Q: Which surface of the target does this nanobody cover? The target is a PemK-like, MazF-like toxin from Pseudovibrio sp. Tun.PSC04-5.I4.

Toxin: MRQGDLFQYRYLWAYQAKRGEEAGRKSRPCCLVIKVRDQLALFPCTTQEPEGRGRIYLEIPDLERKRANLDTRSFIVLDEFNIVRDGQLYDFESLRPQGQFSEQFLRKIARVLKDARAEKRQIQNTHRT

Starting nanobody: QVQLVESGGGLVQAGGSLRLSCAASGRTDDIAAAGWFRQAPGKEREIVGAIYDILGITYYADSVRGRVTISRDYAQNTVYLQMNSLKPEDTAVYYCAATDGLFSTSVTEPEAYDYWGQGTQVTVSS

Co-folded model of the target and the binder:
Amino acid sequence: MRQGDLFQYRYLWAYQAKRGEEAGRKSRPCCLVIKVRDQLALFPCTTQEPEGRGRIYLEIPDLERKRANLDTRSFIVLDEFNIVRDGQLYDFESLRPQGQFSEQFLRKIARVLKDARAEKRQIQNTHRT
Amino acid sequence: QVQLVESGGGLVQAGGSLRLSCAASGRTDDIAAAGWFRQAPGKEREIVGAIYDILGITYYADSVRGRVTISRDYAQNTVYLQMNSLKPEDTAVYYCAATDGLFSTSVTEPEAYDYWGQGTQVTVSS
Repeated sequence: MRQGDLFQYRYLWAYQAKRGEEAGRKSRPCCLVIKVRDQLALFPCTTQEPEGRGRIYLEIPDLERKRANLDTRSFIVLDEFNIVRDGQLYDFESLRPQGQFSEQFLRKIARVLKDARAEKRQIQNTHRT
Repeated sequence: QVQLVESGGGLVQAGGSLRLSCAASGRTDDIAAAGWFRQAPGKEREIVGAIYDILGITYYADSVRGRVTISRDYAQNTVYLQMNSLKPEDTAVYYCAATDGLFSTSVTEPEAYDYWGQGTQVTVSS
């Protein structure tokens, strides 16, 4: 598993976790943005532009969308993520990535996250078990 | 462009606790990750733990897991290493390190870090 890889993953949205849900309802493309030894930070992709003031996301450029094998106009949500450990990979449909974002796009994602951090905006962390 | 200064080292008896501080100055807004390393005489510098500043993800070496905690005070631009249940084997010079690399896949390696403090001595007596 490499940074920038996309996986079909049963992502657990922050609002679902707050309601006590312990599993995602369906698989969706998620990007592995940060890997620290056995910790994987997965950010969800969606075809619906996030609504609401203060949401943090990027529209995925067409070249990156094709590199990631995303069929339609898509967004990566950056104000929440799931952390999963290497020994707890049950929610992956496959451990083979469906595609991969470029290093250049990963750097753009990192800049957005750093800017959000500097502005003290909240980024929700959901630990998966 | 980033200066790091460690403090809080000293002599402590086995079983005791210490809190190390790493004050950062300069262009601290660019820091993506910070780490604590240690080097005992005759040994290679080794990771103690790291924090990805962007997401607050932490890593700890197996030799210290459960006994140390890394935290960050963003208002004071300071990274802390809380060490509990200290053992003589923890005796070393402790170094704070930081990188402005946007995503490093090797924050456990010294080569991932651009900025280093001068170190603070921790001595744990029997």

A: It covers a hydrophobic patch, including the toxin's strand residues Ile34, Val36, Phe43 and Phe81 and helix residues Ala110 and Leu113, bordered by Arg37 and Lys114. CDR2 supplies most contacts. Numbering runs sequentially along each chain. All structures and binding outcomes here are computed, not measured.

Q: Might a nanobody with Asp29 to Glu, Asp30 to Ser and Tyr52 to Arg be expected to bind more poorly?

A: No, predicted binding is similar. In CDR1, a backbone hydrogen bond to the toxin's Lys114 passes from position 30 to 29. In CDR2, Arg52 keeps tyrosine's contacts with the toxin's Ile34 and Val36 and adds hydrogen bonds to its Gln3 and Lys35 backbone, without net benefit. The starting design remains the incumbent, the best so far.

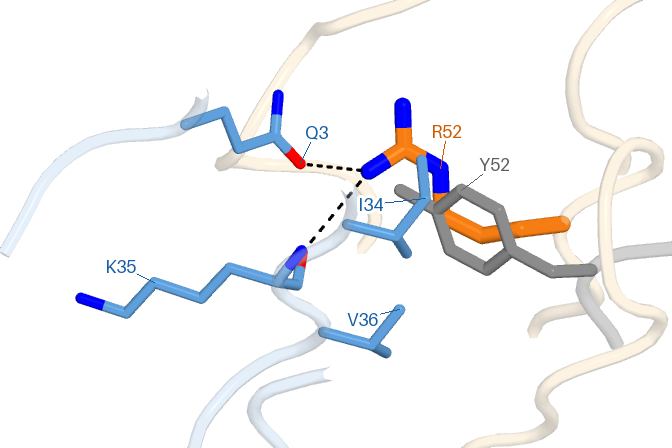
Tyr52 to Arg near the toxin's Gln3, Ile34, Lys35 and Val36, with the old side chain gray, the new one orange and target residues blue. The close-ups each come from a single predicted structure, whose polar contacts are dashed; the text counts only contacts that most of the models share.

Q: Would Asp30 to Glu alone be expected to raise or lower binding?

A: Most likely neither, so the incumbent stays. The longer acid only grazes the toxin's Arg111 and Lys114 and loses the backbone hydrogen bond, which suggests that bond matters little.

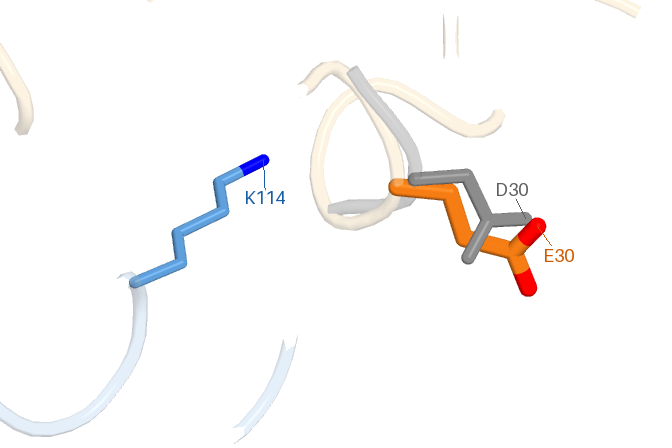
Asp30 to Glu near the toxin's Lys114, with the old binder laid onto the new pose.

Q: What is the expected outcome of Leu55 to Met?

A: Predicted binding is diminished, so it is dropped. Leu55, in CDR2, nestles against the toxin's Ile34, Phe43, Phe81 and Leu113, whereas the mutant cannot be placed reliably. Methionine is also hydrophobic, so leucine's branched shape may matter.

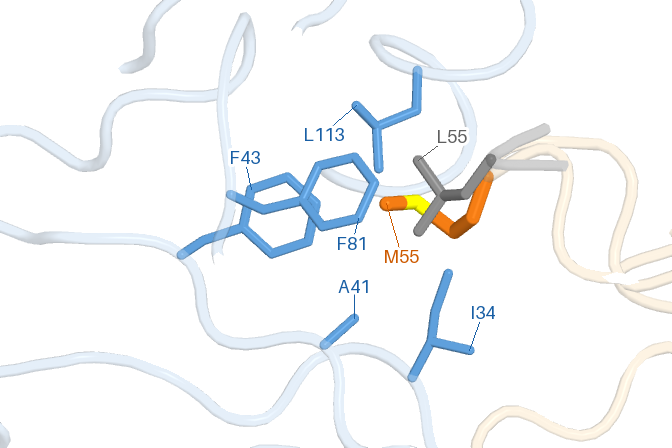
Leu55 to Met among the toxin's Ile34, Phe43, Phe81 and Leu113.

Q: How would you classify Tyr52 to Phe, Ile54 to Leu and Leu102 to Phe together?

A: Essentially unchanged in prediction, and not kept. Phe52 still meets the toxin's Ile34 and Val36, so the hydroxyl looks dispensable. Leu54 trades contact with the toxin's Leu113 for a backbone hydrogen bond to its Arg117. In CDR3, Phe102 rests on the toxin's Ala110 as leucine does.

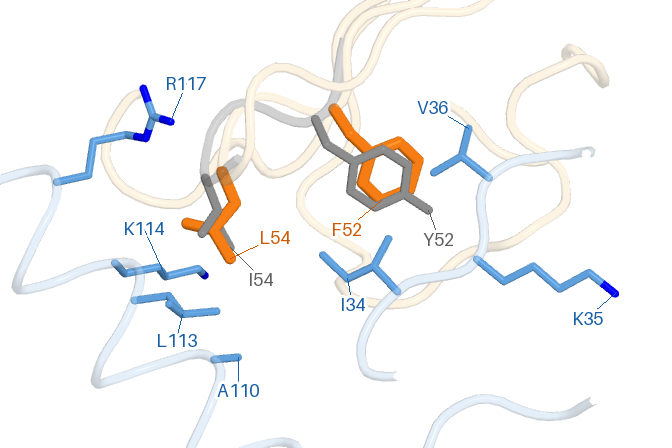
Ile54 to Leu and Tyr52 to Phe near the toxin's Ile34, Val36, Leu113, Lys114 and Arg117.

Q: Would Tyr52 to Ala, Ile57 to Val and Leu102 to Tyr be a step backward?

A: Yes, predicted binding worsens, and the incumbent stands. The mutant's placement is uncertain. Shrinking positions 52 and 57 may uncover the toxin's Val36, which both original residues touch, but Tyr102 could also be responsible.

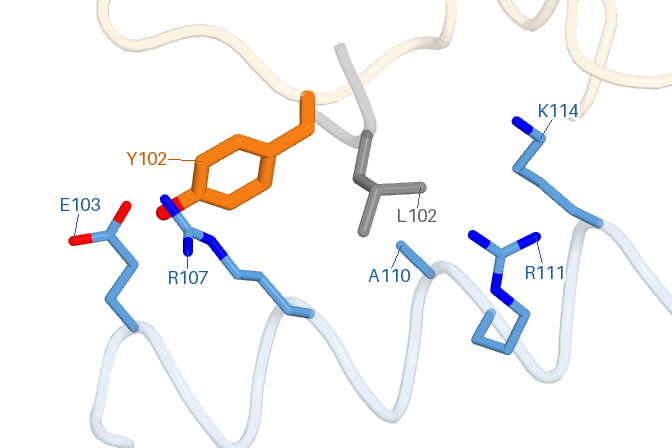
Leu102 to Tyr near the toxin's Arg107, Ala110 and Lys114, with the mutant laid onto the earlier pose.

Q: Should I worry that Ile54 to Phe might wreck predicted binding?

A: No, it is predicted to enhance it, and this mutant becomes the incumbent. Isoleucine touches the toxin's Leu113 and Lys114; the ring keeps both and also reaches Ile34 and Ala110, plausibly burying more hydrophobic surface between helix and strand. The nanobody's Thr108 also gains a hydrogen bond to the toxin's Arg37.

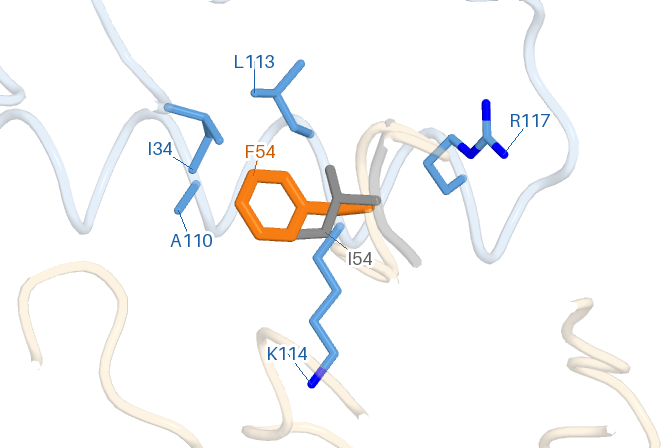
Ile54 to Phe beside the toxin's Ile34, Ala110, Leu113 and Lys114.

Q: Might the mutant with Tyr52 to Phe and Ile57 to Phe be expected to bind more poorly?

A: Yes, poorer binding is expected, so neither is kept. Phe52 preserves its contacts, but position 57 shifts from the toxin's Ile34 to its Val36, Gln39 and Ile83. The nanobody loses backbone hydrogen bonds from Thr58 to the toxin's Gln39 and from Asp29 to its Arg111. Bulk at 57 is the likelier cause, since an earlier mutant tolerates Phe52.

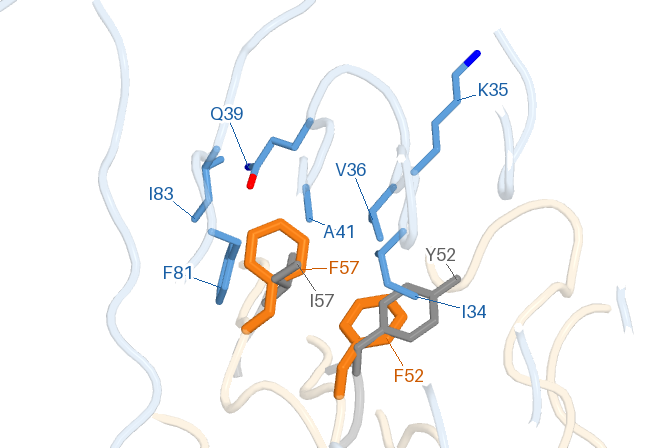
Ile57 to Phe and Tyr52 to Phe near the toxin's Ile34, Val36, Gln39 and Ile83.

Q: Relative to the incumbent, would Tyr59 to Gln with Leu102 to Thr be expected to raise or lower binding?

A: They are predicted to lower it sharply, so both are discarded. In the incumbent, CDR2's Tyr59 lies against the toxin's Val36 and Arg37, while Leu102 touches its Ala110 and makes a backbone hydrogen bond to its Gln3. Smaller, polar replacements may sacrifice that packing, though the mutant yields no dependable model.

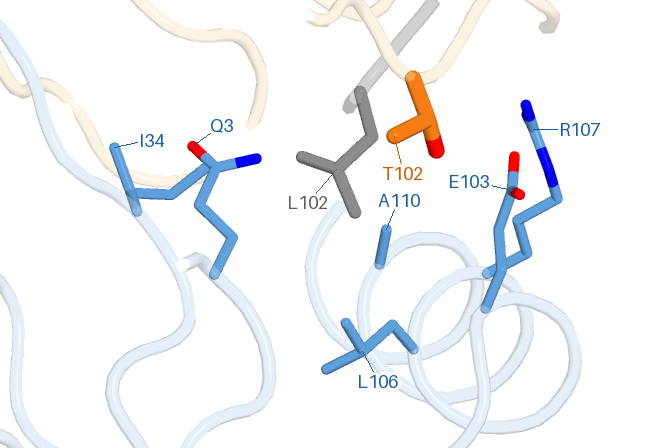
Leu102 to Thr near the toxin's Gln3, Ile34 and Ala110, with the mutant laid onto the earlier pose.

Q: What should I expect from Leu102 to Gln?

A: Predicted binding is about unchanged, and the incumbent stays. Gln102 leaves the toxin's Ala110 and merely brushes its Glu103, while the nanobody's Phe103 takes over the backbone bond to Gln3. This tolerance hints that losing Tyr59 hurts the previous mutant, although threonine at 102 might behave differently.

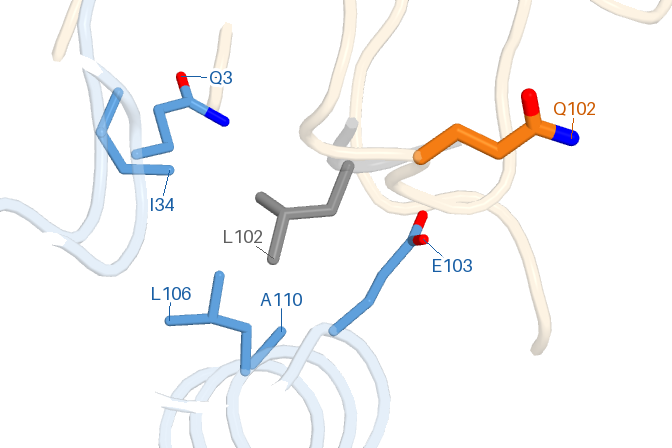
Leu102 to Gln near the toxin's Gln3, Glu103 and Ala110.

Q: Is predicted binding increased, decreased or unchanged by Asp53 to Asn with Leu55 to Tyr?

A: Greatly decreased in prediction, so neither is retained. No trustworthy arrangement emerges. Asp53 only skims the toxin's Arg117, whereas Leu55 sits in the hydrophobic patch, where a large ring with a hydroxyl may fit badly. The two effects cannot be separated.

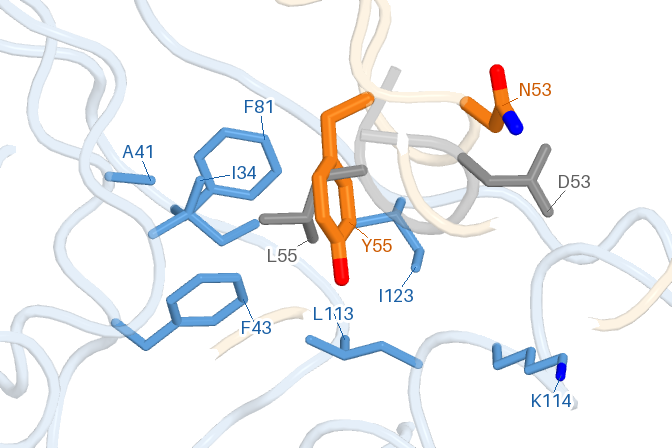
Leu55 to Tyr and Asp53 to Asn near the toxin's Ile34, Phe43, Phe81 and Leu113.

Q: Would Gly101 to Asp, Phe103 to Leu and Thr108 to Asp set the binder back?

A: No, this CDR3 mutant is a large predicted step forward and the new incumbent. Asp101 forms a salt bridge with the toxin's Arg107, where glycine has no lasting contact. Asp108 replaces threonine's hydrogen bond to the toxin's Arg37 with another salt bridge. Leu103 keeps phenylalanine's contact with the toxin's Leu106, reaches its Arg107 and makes a backbone bond to its Gln3. Acids plausibly suit this basic rim, but no single mutation can take the credit.

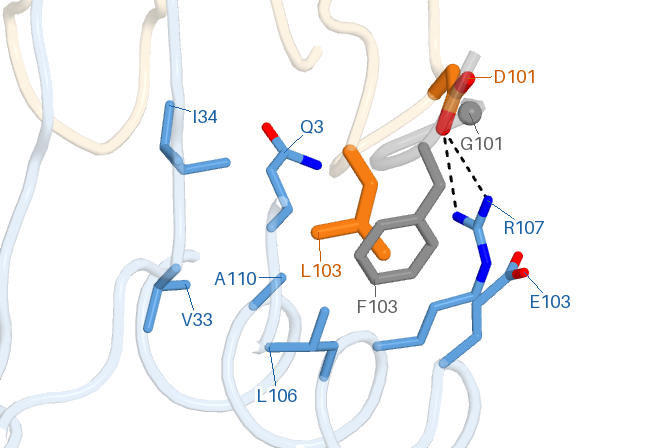
Phe103 to Leu and Gly101 to Asp near the toxin's Gln3, Leu106 and Arg107.

Q: I'm worried about Leu102 to Ser with Asp108 to Pro. Should I be?

A: Yes, binding is predicted to worsen, so the incumbent holds. Leu102 now leans on the toxin's Ala110, Arg111 and Lys114, while serine makes only glancing contacts. Pro108 still touches the toxin's Arg37 but cannot form the salt bridge. Either change could be responsible.

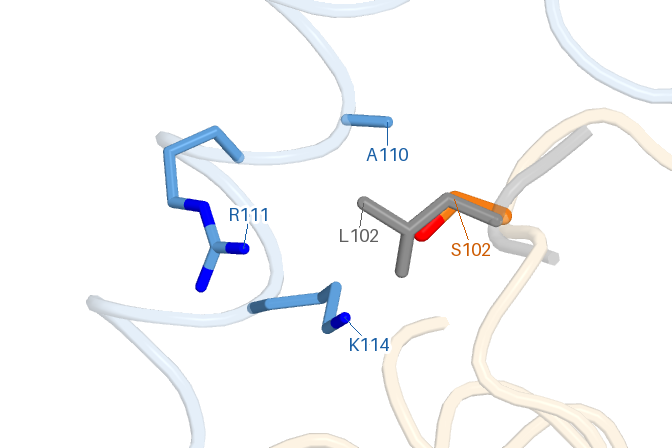
Leu102 to Ser near the toxin's Ala110, Arg111 and Lys114.

Q: Might reverting Phe54 to Ile and Asp108 to Thr be expected to weaken binding?

A: No, the prediction is about level, so the incumbent keeps its place. Ile54 holds the toxin's Leu113 and Arg117 but loses Lys114, and Thr108 touches its Arg37 without a salt bridge. Apparently neither the ring nor that bridge is essential here, which points to Asp101 and Leu103 for the earlier CDR3 gain.

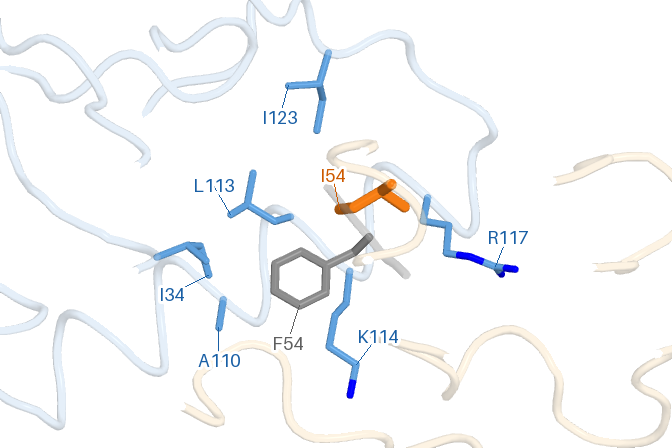
Phe54 to Ile near the toxin's Leu113, Lys114 and Arg117.

Q: Would Asp29 to Asn with Ala112 to Gly be expected to raise or lower binding?

A: They are predicted to raise it, making this mutant the incumbent. Position 29 loses a backbone hydrogen bond to the toxin's Lys114, and CDR3's position 112 has no persistent contact either way. The nanobody's Asp30 gains contact with that lysine, and Leu55 with the toxin's Ile83. The loops may settle differently, but the mutated residues' contacts do not explain the gain.

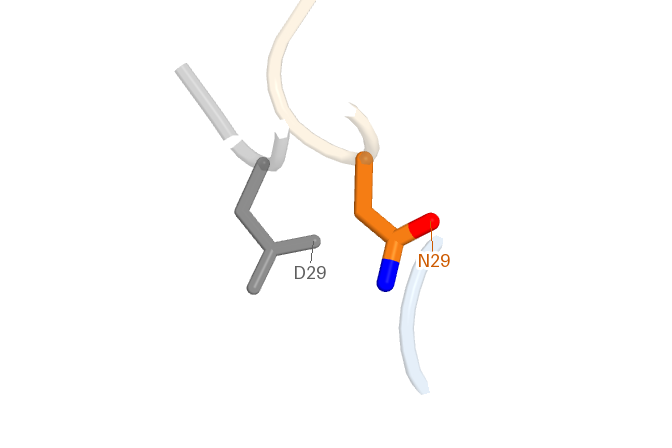
Asp29 to Asn, with no target residue close enough to be drawn.

Q: What is the expected outcome of Asn29 to Asp with Phe54 to Leu?

A: Diminished binding is expected, so both are rejected. In this incumbent, Phe54 spans the toxin's Ile34, Phe43, Phe81, Leu113, Arg117 and Ile123; leucine retains only Leu113 and Arg117. Asp29 hardly reaches that arginine. Lost hydrophobic contact is a plausible cause, though reverting position 29 may contribute.

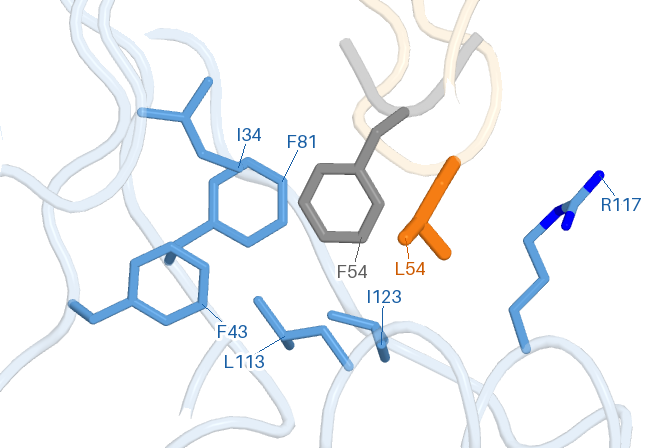
Phe54 to Leu among the toxin's Ile34, Phe43, Phe81, Leu113, Arg117 and Ile123.

Q: How would you classify Leu55 to Ala with Tyr59 to Leu?

A: Decreased predicted binding, so the incumbent remains. Ala55 keeps the toxin's Phe81 and gains a backbone hydrogen bond to its Asn125, but loses Ile34, Val36 and Ile83. Leu59 still touches the toxin's Arg37, while the nanobody's Asp101 loses its salt bridge. An underfilled patch may be the problem, though neither mutation is isolated.

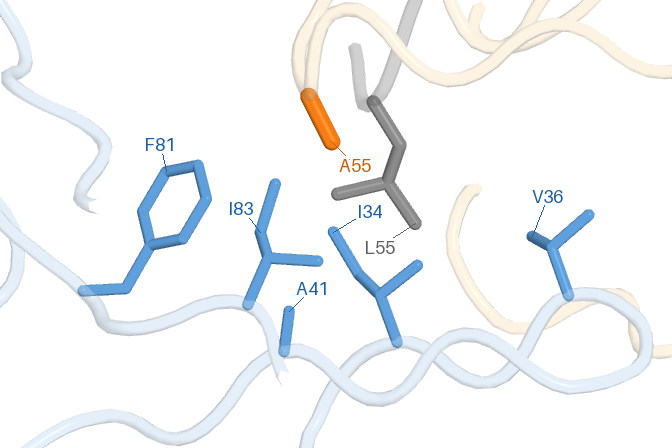
Leu55 to Ala near the toxin's Ile34, Val36, Phe81 and Ile83.

Q: Which design is best overall?

A: The one carrying Asp29 to Asn, Ile54 to Phe, Gly101 to Asp, Phe103 to Leu, Thr108 to Asp and Ala112 to Gly. It is predicted to bind far better than the start, with a confidently modelled interface.

Final nanobody: QVQLVESGGGLVQAGGSLRLSCAASGRTNDIAAAGWFRQAPGKEREIVGAIYDFLGITYYADSVRGRVTISRDYAQNTVYLQMNSLKPEDTAVYYCAATDDLLSTSVDEPEGYDYWGQGTQVTVSS

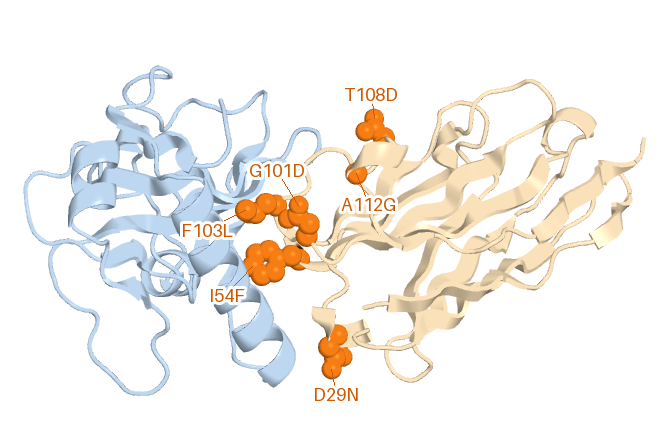
The final complex, with the toxin pale blue, the nanobody pale orange and side chains that differ from the start as orange spheres.

Q: What does this target want from a binder?

A: The predictions favor hydrophobic CDR2 side chains on the toxin's patch around Ile34, Val36, Phe81 and Leu113. That means leucine at 55 and preferably phenylalanine at 54, supported by a large residue at 52, isoleucine at 57 and tyrosine at 59.

In CDR3, they favor Asp101 facing the toxin's Arg107, together with Leu103 against its Leu106. Asp108 pairs with the toxin's Arg37, although threonine seems acceptable. Leu102 covers the toxin's Ala110, with some tolerance for substitution. Asn29 and Gly112 are favored as a pair, for unclear reasons.

The predictions argue most consistently against replacing Leu55. With less certainty, because those mutations come in combinations, they also disfavor shrinking position 52, putting a ring at 57, replacing Tyr59, and pairing serine at 102 with proline at 108.